# Interface mutations in a minibinder against a DUF2007 domain-containing protein

The starting design was a 93-residue helical minibinder, modelled with its first and fourth helices against a helix of a DUF2007 domain-containing protein from an unclassified Picosynechococcus.

Target sequence: MTWITIKTTKARWEAEMMGEILTAHSIPNRVLDIGLGIYFGQGSQAALQVRSPDQWTALLLLSPPEDDP

Starting binder sequence: SKAEKRRLEEKFYKTLSAVLGIFVRVLSEMGVDVSKLREVLEAARRGEVTNLEEVLNTLRGAVEKAGDKKLMYYFRVYAPIFRTSWSKIEAAQ

Here is the predicted structure of the unmutated complex.
């Protein structure tokens, strides 16, 4: 099983918030700083990762809960 | 049952502590006074929350001072999650 990225965010805390939703549903997850964000002085881009078998479940859990026309 | 109530409380406090911790860190970095919210976070870490709506009002106030749309979005995502979990704990008595 491998770690795969399911979301990228401009600020790390955003990925952490999504990660806690997954943790509440017992899905192993991790947040990594990615790219060259330190060169821009605006904070790091981040990746939210899950194990490959959990990909579709995680994406479903992070989907908007309601249909908005 | 007492065992089910304790299980529900453990899950509630773990999630509440983790989420409040993120909010405290981010709000503090934005320059918001988080002293009251930090007291609430420490109570959550000890499993000693007695009034969830007071916790949510404290968090909402701090998020409003920041004026950040994404923080407000996550407050609106988590508030019903915590209310549901709290209601299940109350029903388990």
């Amino acid at each position: 099983m491998t770690w795969i990225t399911i979301k990228t965010t401009k600020a790390r805390w955003e990925a952490e918030m999504m990660g806690e939703i997954l943790t509440a549903h017992s899905i192993p997850n991790r947040v990594l700083d990615i790219g060259l964000g330190i060169y821009f002085g605006q904070g790091s881009q981040a990746a939210l990762q899950v194990r490959s078998p959990d990909q579709w479940t995680a994406l479903l859990l992070l989907s908007p809960p309601e249909d908005d026309p | 049952s007492k065992a089910e109530k304790r299980r529900l409380e453990e899950k509630f406090y773990k999630t509440l502590s983790a989420v409040l911790g993120i909010f405290v860190r981010v709000l503090s970095e934005m320059g918001v006074d988080v002293s009251k919210l930090r007291e609430v976070l420490e109570a959550a870490r000890r499993g000693e929350v007695t009034n969830l709506e007071e916790v949510l009002n404290t968090l909402r106030g701090a998020v409003e001072k920041a004026g950040d749309k994404k923080l407000m979005y996550y407050f609106r995502v988590y508030a019903p999650i915590f209310r549901t979990s709290w209601s299940k704990i109350e029903a388990a008595q």

All structures and effects described here are computational predictions, untested by experiment.

On binder helix 1, A18 and V19 rested against target E20, I22 against target E16 and M17, F23 against target M17, and V26 against target W13. Binder R25 formed a salt bridge with target E16, and binder K11 hydrogen-bonded to the backbone of target A24.

On helix 4, binder K70 and L71 met target W13, with K70 also forming a salt bridge to target E14. Binder Y74 covered target W13, M17 and M18, while binder Y78 lay against target M17 and I21 and hydrogen-bonded to their backbone. Each design was built from and compared with the current lead, initially this starting sequence.

## Design 1: R25H and Y74H

Placing histidine at binder positions 25 and 74 caused a large predicted loss of affinity, and the pair was dropped. No reliable binding pose emerged. Histidine is mostly neutral, making it a poor substitute for the arginine paired with target E16, and it offers less nonpolar surface than tyrosine. Either mutation could have been responsible.

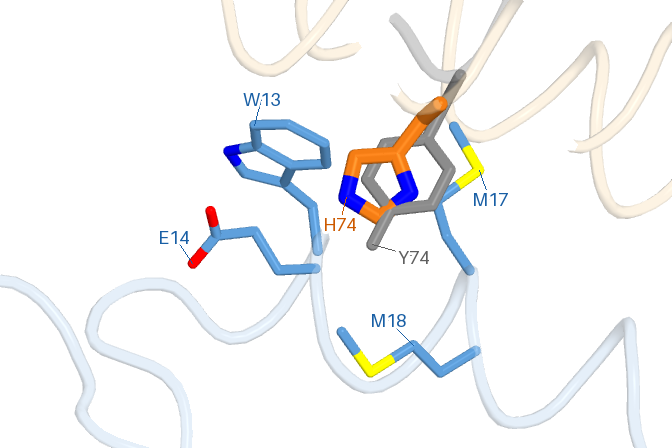
Binder Y74H beside target W13, E14, M17 and M18, with the old side chain in gray, the new one in orange and target residues in blue. In every panel, a dashed line is a polar contact in that particular model; the text goes by what most predictions agree on, which may be fewer bonds.

## Design 2: Y74V and Y78K

The helix 4 pair Y74V and Y78K ranked far worse and was not kept. The tyrosines had covered a hydrophobic strip running from target W13 to I21. A short valine and a charged lysine would plausibly cover it poorly, although the complex was too uncertain to show new contacts.

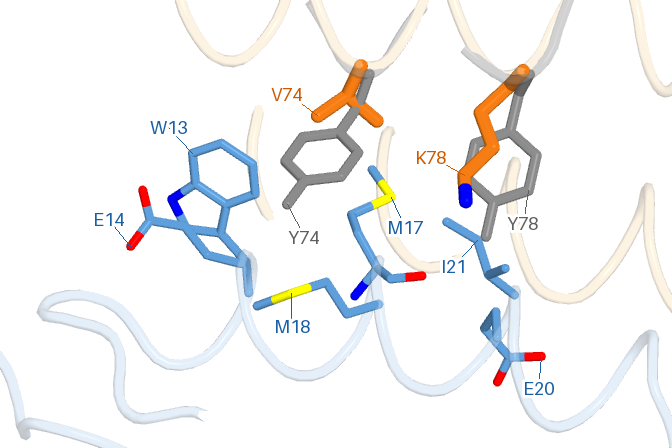
Binder Y74V and Y78K, laid onto the earlier design's pose, with target W13, M17, M18 and I21.

## Design 3: Y74I and V77F

Predicted affinity fell sharply with Y74I and V77F, leaving the current lead in place. Isoleucine removed the ring facing target W13, M17 and M18, while phenylalanine added bulk where binder V77 had only grazed target I21. The binder could not be placed with confidence, so a ring one turn along helix 4 apparently did not substitute for the one removed.

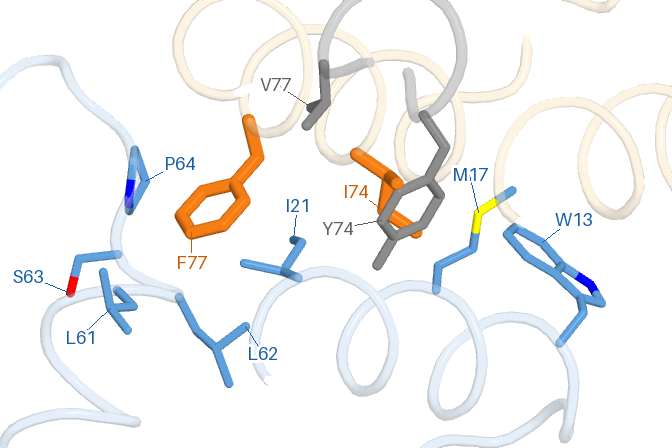
Binder Y74I and V77F near target W13, M17, I21 and the segment from L61 to P64.

## Design 4: I22K and D68T

Combining I22K in helix 1 with D68T in a binder loop was expected to reduce affinity, and neither was retained. Lysine preserved the contacts with target E16 and M17 and added a salt bridge to target E20. The loop residue traded a glancing contact with target W13 for one with the target's own D68.

Elsewhere, binder K69 and Y73 reached target P65 and S63, respectively, but binder A18 lost its packing against target E20, as did binder Y78 against target M17. The new contacts may not have repaid the cost of placing a charge beside a hydrophobic patch.

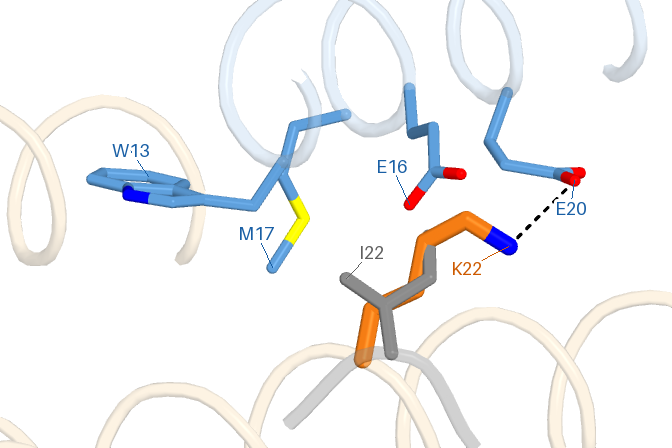
Binder I22K with target W13, E16, M17 and E20.

## Design 5: I22W

On its own, I22W ranked far worse and was discarded. Isoleucine had fitted against target E16 and M17, whereas the tryptophan variant had no dependable pose. The much larger indole probably could not be accommodated between the helices.

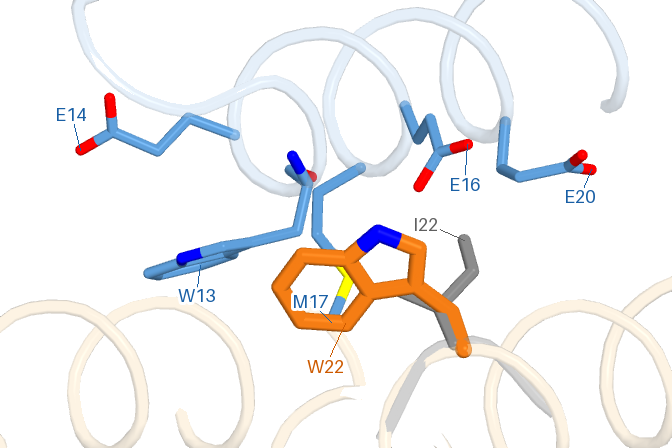
Binder I22W, superposed on the earlier design's pose, beside target W13, E16, M17 and E20.

## Design 6: K70A and Y78E

A steep decrease in predicted affinity followed K70A and Y78E, so the current lead stood. The binding mode was unresolved. Alanine could not maintain the salt bridge to target E14, and glutamate replaced the ring over target M17 and I21 with a negative charge near target E20. Both changes made the binder more negative, which may have been unfavorable against this acidic surface.

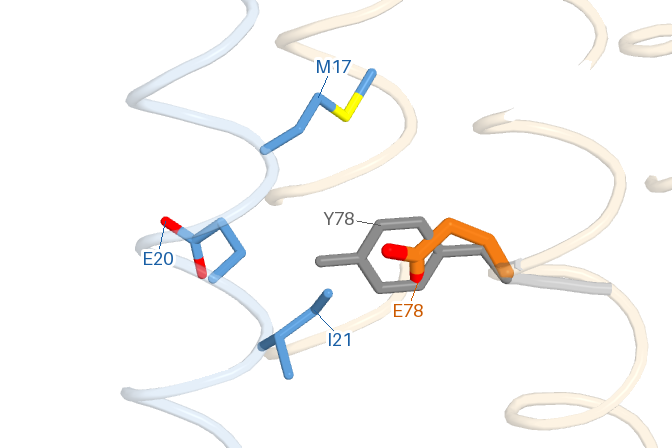
Binder Y78E, overlaid on the earlier design's pose, with target M17, E20 and I21.

## Design 7: Y74L

The single mutation Y74L was expected to reduce affinity greatly and was rejected. No convincing complex formed in the model, even though leucine is hydrophobic. This design isolated position 74 and suggested that target W13, M17 and M18 needed something more specific, probably the reach and broad, flat face of tyrosine.

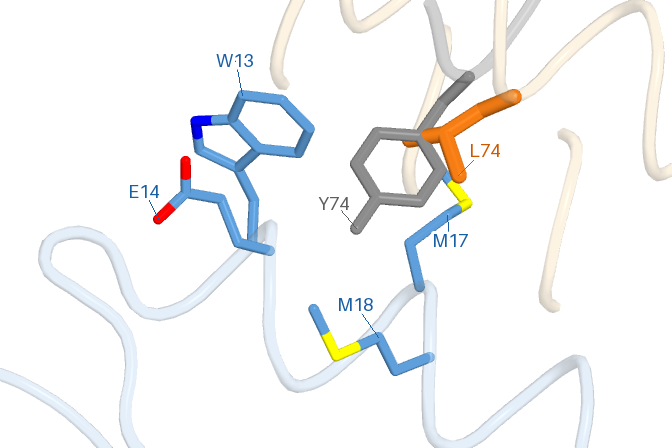
Binder Y74L facing target W13, E14, M17 and M18.

## Design 8: T15L and E90Q

Predicted affinity rose with T15L and E90Q, and this design became the current lead. On helix 1, threonine had only brushed target A24, but leucine settled against both A24 and E20 of the target. The carbons of a glutamate side chain can offer packing surface despite its charged tip. Binder position 90, on helix 4, had no persistent target contact before or after, making T15L the likelier contributor, though it was not tested alone.

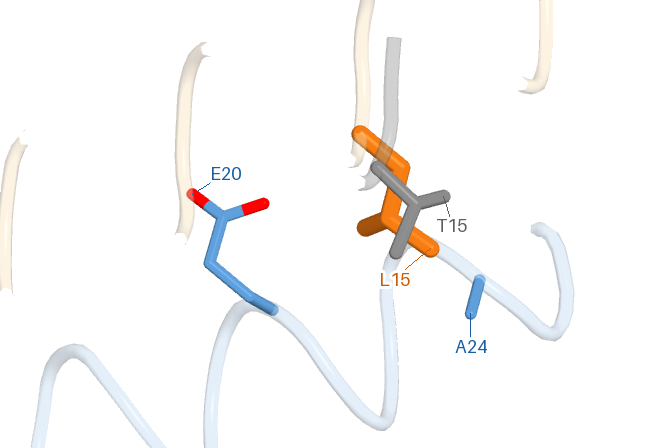
Binder T15L next to target E20 and A24.

## Design 9: R25A and L71Y

With R25A and L71Y, the design ranked far worse and was set aside. Alanine removed the charge that had paired with target E16, and tyrosine enlarged a helix 4 side chain already touching target W13. Lost attraction and crowding were both plausible causes, and there was no trustworthy pose to help distinguish them.

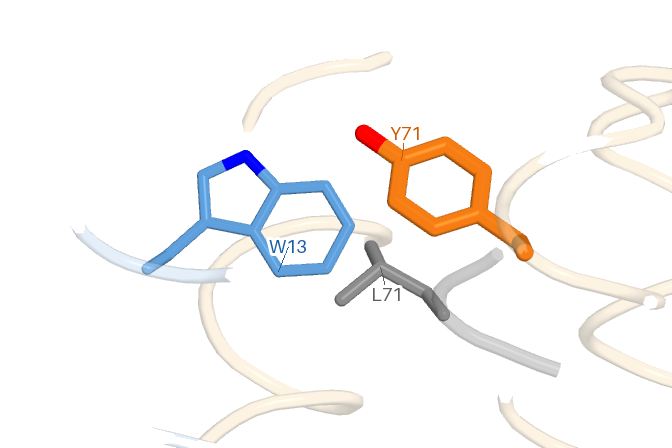
Binder L71Y beside target W13.

## Design 10: K11M and Y74I

K11M together with Y74I gave a large predicted loss and was not carried forward. Binder K11, on helix 1, made only marginal contact with target A24 in the current lead, whereas binder Y74 covered target W13, M17 and M18. The variant's placement was uncertain, as with every earlier replacement of that tyrosine, which pointed to Y74I as the probable cause.

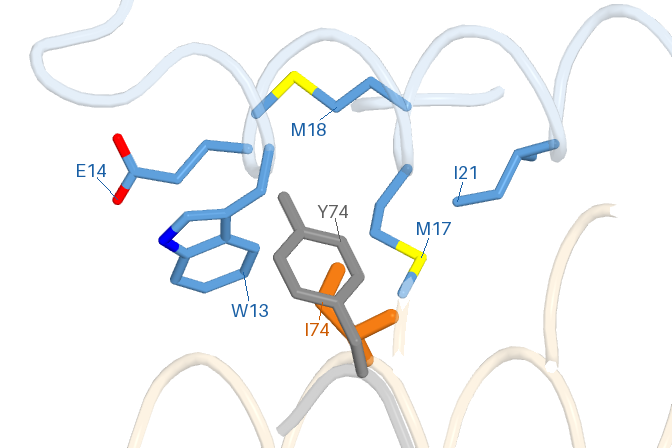
Binder Y74I among target W13, E14, M17, M18 and I21.

## Design 11: Y78H

Y78H increased predicted affinity and joined T15L and E90Q in the current lead. Histidine kept the hydrogen bond to the backbone of target M17 and the packing against target E20 and I21, but gave up the bond to I21 and the packing against M17. Binder I22 also gained contact with target W13. The smaller ring may have let the helices settle differently, although the contacts did not clearly explain the gain.

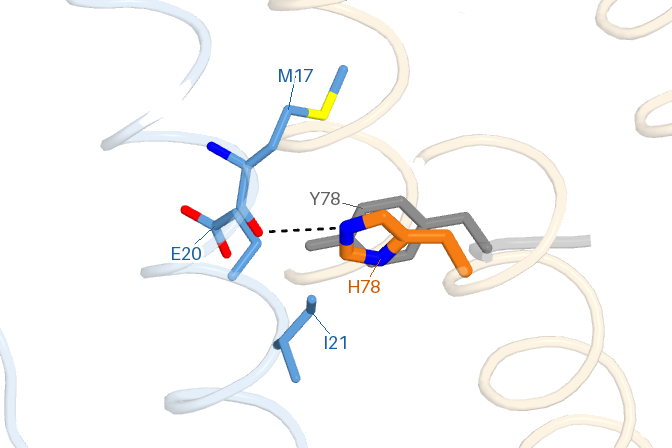
Binder Y78H against target M17, E20 and I21.

## Design 12: F23A

Trimming helix 1 with F23A left predicted affinity about the same, and the current lead kept phenylalanine. Alanine scarcely reached target M17, on which the ring had rested, but binder V19 gained contact with that methionine. Neighboring side chains may therefore have made this ring dispensable.

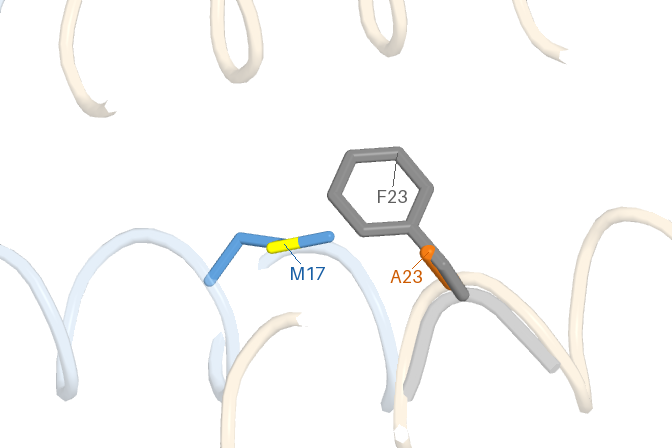
Binder F23A near target M17.

## Design 13: K69R and H78F

The helix 4 mutations K69R and H78F ranked better, and both entered the current lead. Phenylalanine gave up the backbone hydrogen bond but packed against target M17 as well as E20 and I21, a good chemical match for a largely nonpolar site.

Where lysine had made no lasting contact, arginine hydrogen-bonded to the backbone of target E66 and formed a salt bridge with target D68. Binder K70 gained packing against target P65 and D67 and a salt bridge to the latter, while binder K11 lost its hydrogen bond to target A24. This design alone could not apportion the gain.

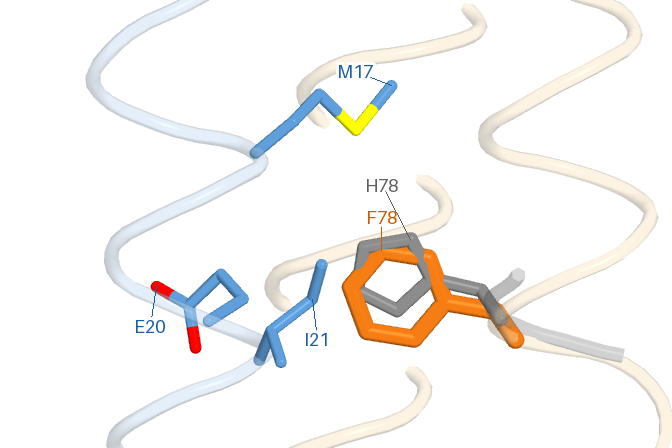
Binder H78F alongside target M17, E20 and I21.

## Design 14: F23L and F78D

Predicted affinity decreased with F23L and F78D, and neither was adopted. Leucine maintained contact with target M17, but aspartate only skimmed target M17 and I21. New contacts from binder V19, Y73 and Y74, to target M17, S63 and E14 respectively, did not compensate. Because position 23 had tolerated alanine, the likelier cause was the exchange of a ring for a short acid near target E20.

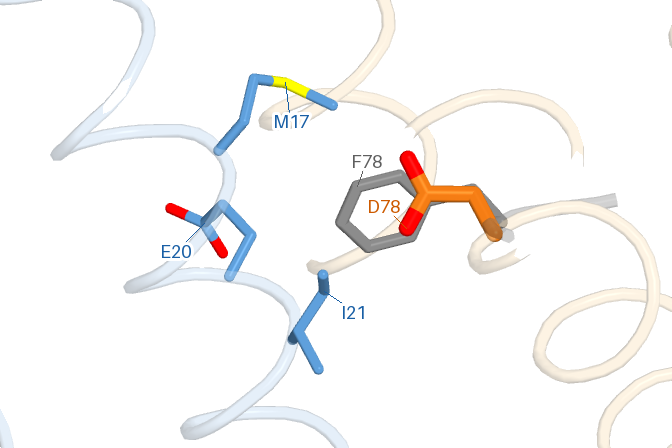
Binder F78D with target M17, E20 and I21.

## Design 15: V19N

The helix 1 mutation V19N ranked worse, so valine stayed. Asparagine still touched target E20, but binder L15 and A18 both lost their packing against it. A polar side chain with low helix propensity may have unsettled this small nonpolar cluster.

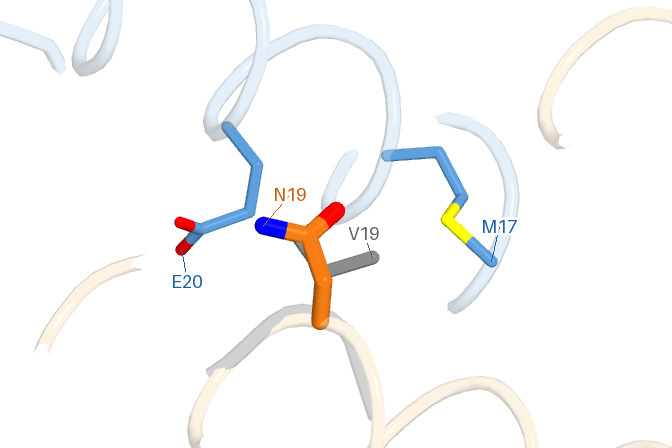
Binder V19N beside target M17 and E20.

## Design 16: R69K and K70S

R69K and K70S produced no appreciable change in predicted affinity, and the current lead was retained. The salt bridges to target E14, D67 and D68 disappeared, and serine kept contact only with target W13. Binder Y73 also lost its contacts with target S63, P64 and P65. These peripheral interactions seemed to contribute little, perhaps because exposed charges are already well solvated by water.

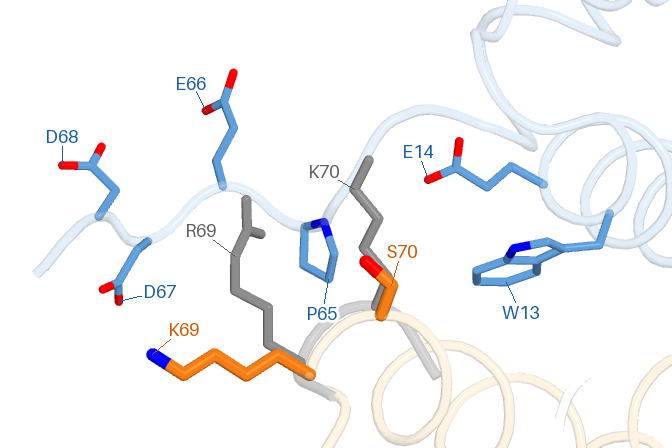
Binder R69K and K70S with target W13, E14 and the segment from P65 to D68.

## Design 17: R69Y

The R69Y design ranked about level with the current lead and did not replace it. Tyrosine hydrogen-bonded to target D68, in place of arginine's salt bridge there and its bond to the backbone of target E66. A positive charge at this position thus appeared unnecessary.

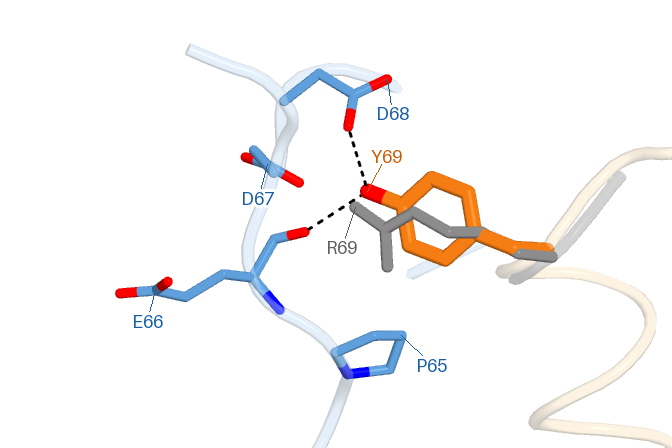
Binder R69Y near target P65, E66, D67 and D68.

## Design 18: T58V and R69K

Predicted affinity was essentially unchanged by T58V and R69K, which were not kept. Binder position 58, on helix 3, had no stable target contact with either side chain, and lysine lost arginine's interactions with target E66 and D68. Tolerance of this reversion suggested that design 13 owed more to H78F than to K69R.

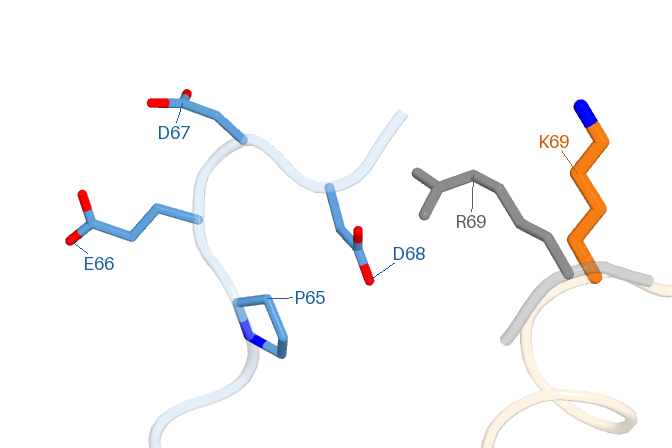
Binder R69K beside target P65, E66, D67 and D68.

## The design carrying T15L, K69R, Y78F and E90Q

Design 13 was the best overall, ranking far better than the start with a confidently predicted interface.

Final binder sequence: SKAEKRRLEEKFYKLLSAVLGIFVRVLSEMGVDVSKLREVLEAARRGEVTNLEEVLNTLRGAVEKAGDRKLMYYFRVFAPIFRTSWSKIQAAQ

Binder L15 lay against target E20, T23 and A24. Along helix 4, binder Y74, V77, F78 and I81 followed the target helix from W13 to A24, while binder R69, K70 and Y73 met the target loop from S63 to D68.

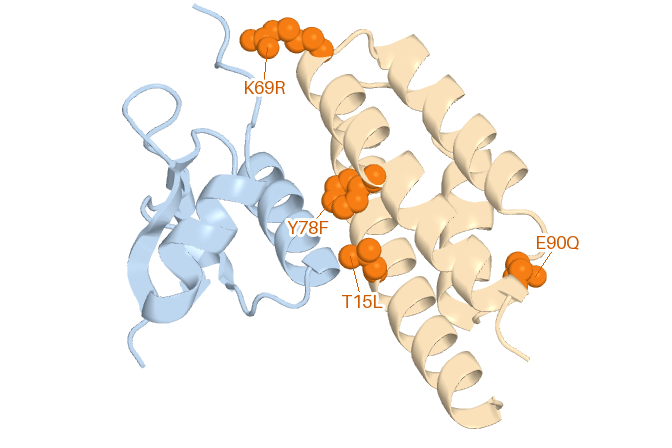
The whole final complex, with the target in pale blue, the binder in pale orange and side chains that differ from the start as orange spheres.

## What the target wants from a binder

The predictions favored well-fitted nonpolar cover for target W13, M17, M18, I21 and A24. Tyrosine at binder position 74 appeared central, since every design lacking it ranked far worse. Position 78 favored a ring, with histidine ahead of tyrosine and phenylalanine present in the best design. On helix 1, the preferred side chains were aliphatic: leucine at 15, valine at 19 and isoleucine at 22. Binder R25, paired with target E16, and binder L71 seemed worth preserving, although neither was mutated alone.

The predictions disfavored tryptophan at binder position 22 and asparagine at 19. Paired mutations also argued against lysine at 22 and either charge at 78. Binder positions 23, 69 and 70 were more forgiving, and salt bridges to the target's acidic tail appeared to matter less than a close fit along its helix.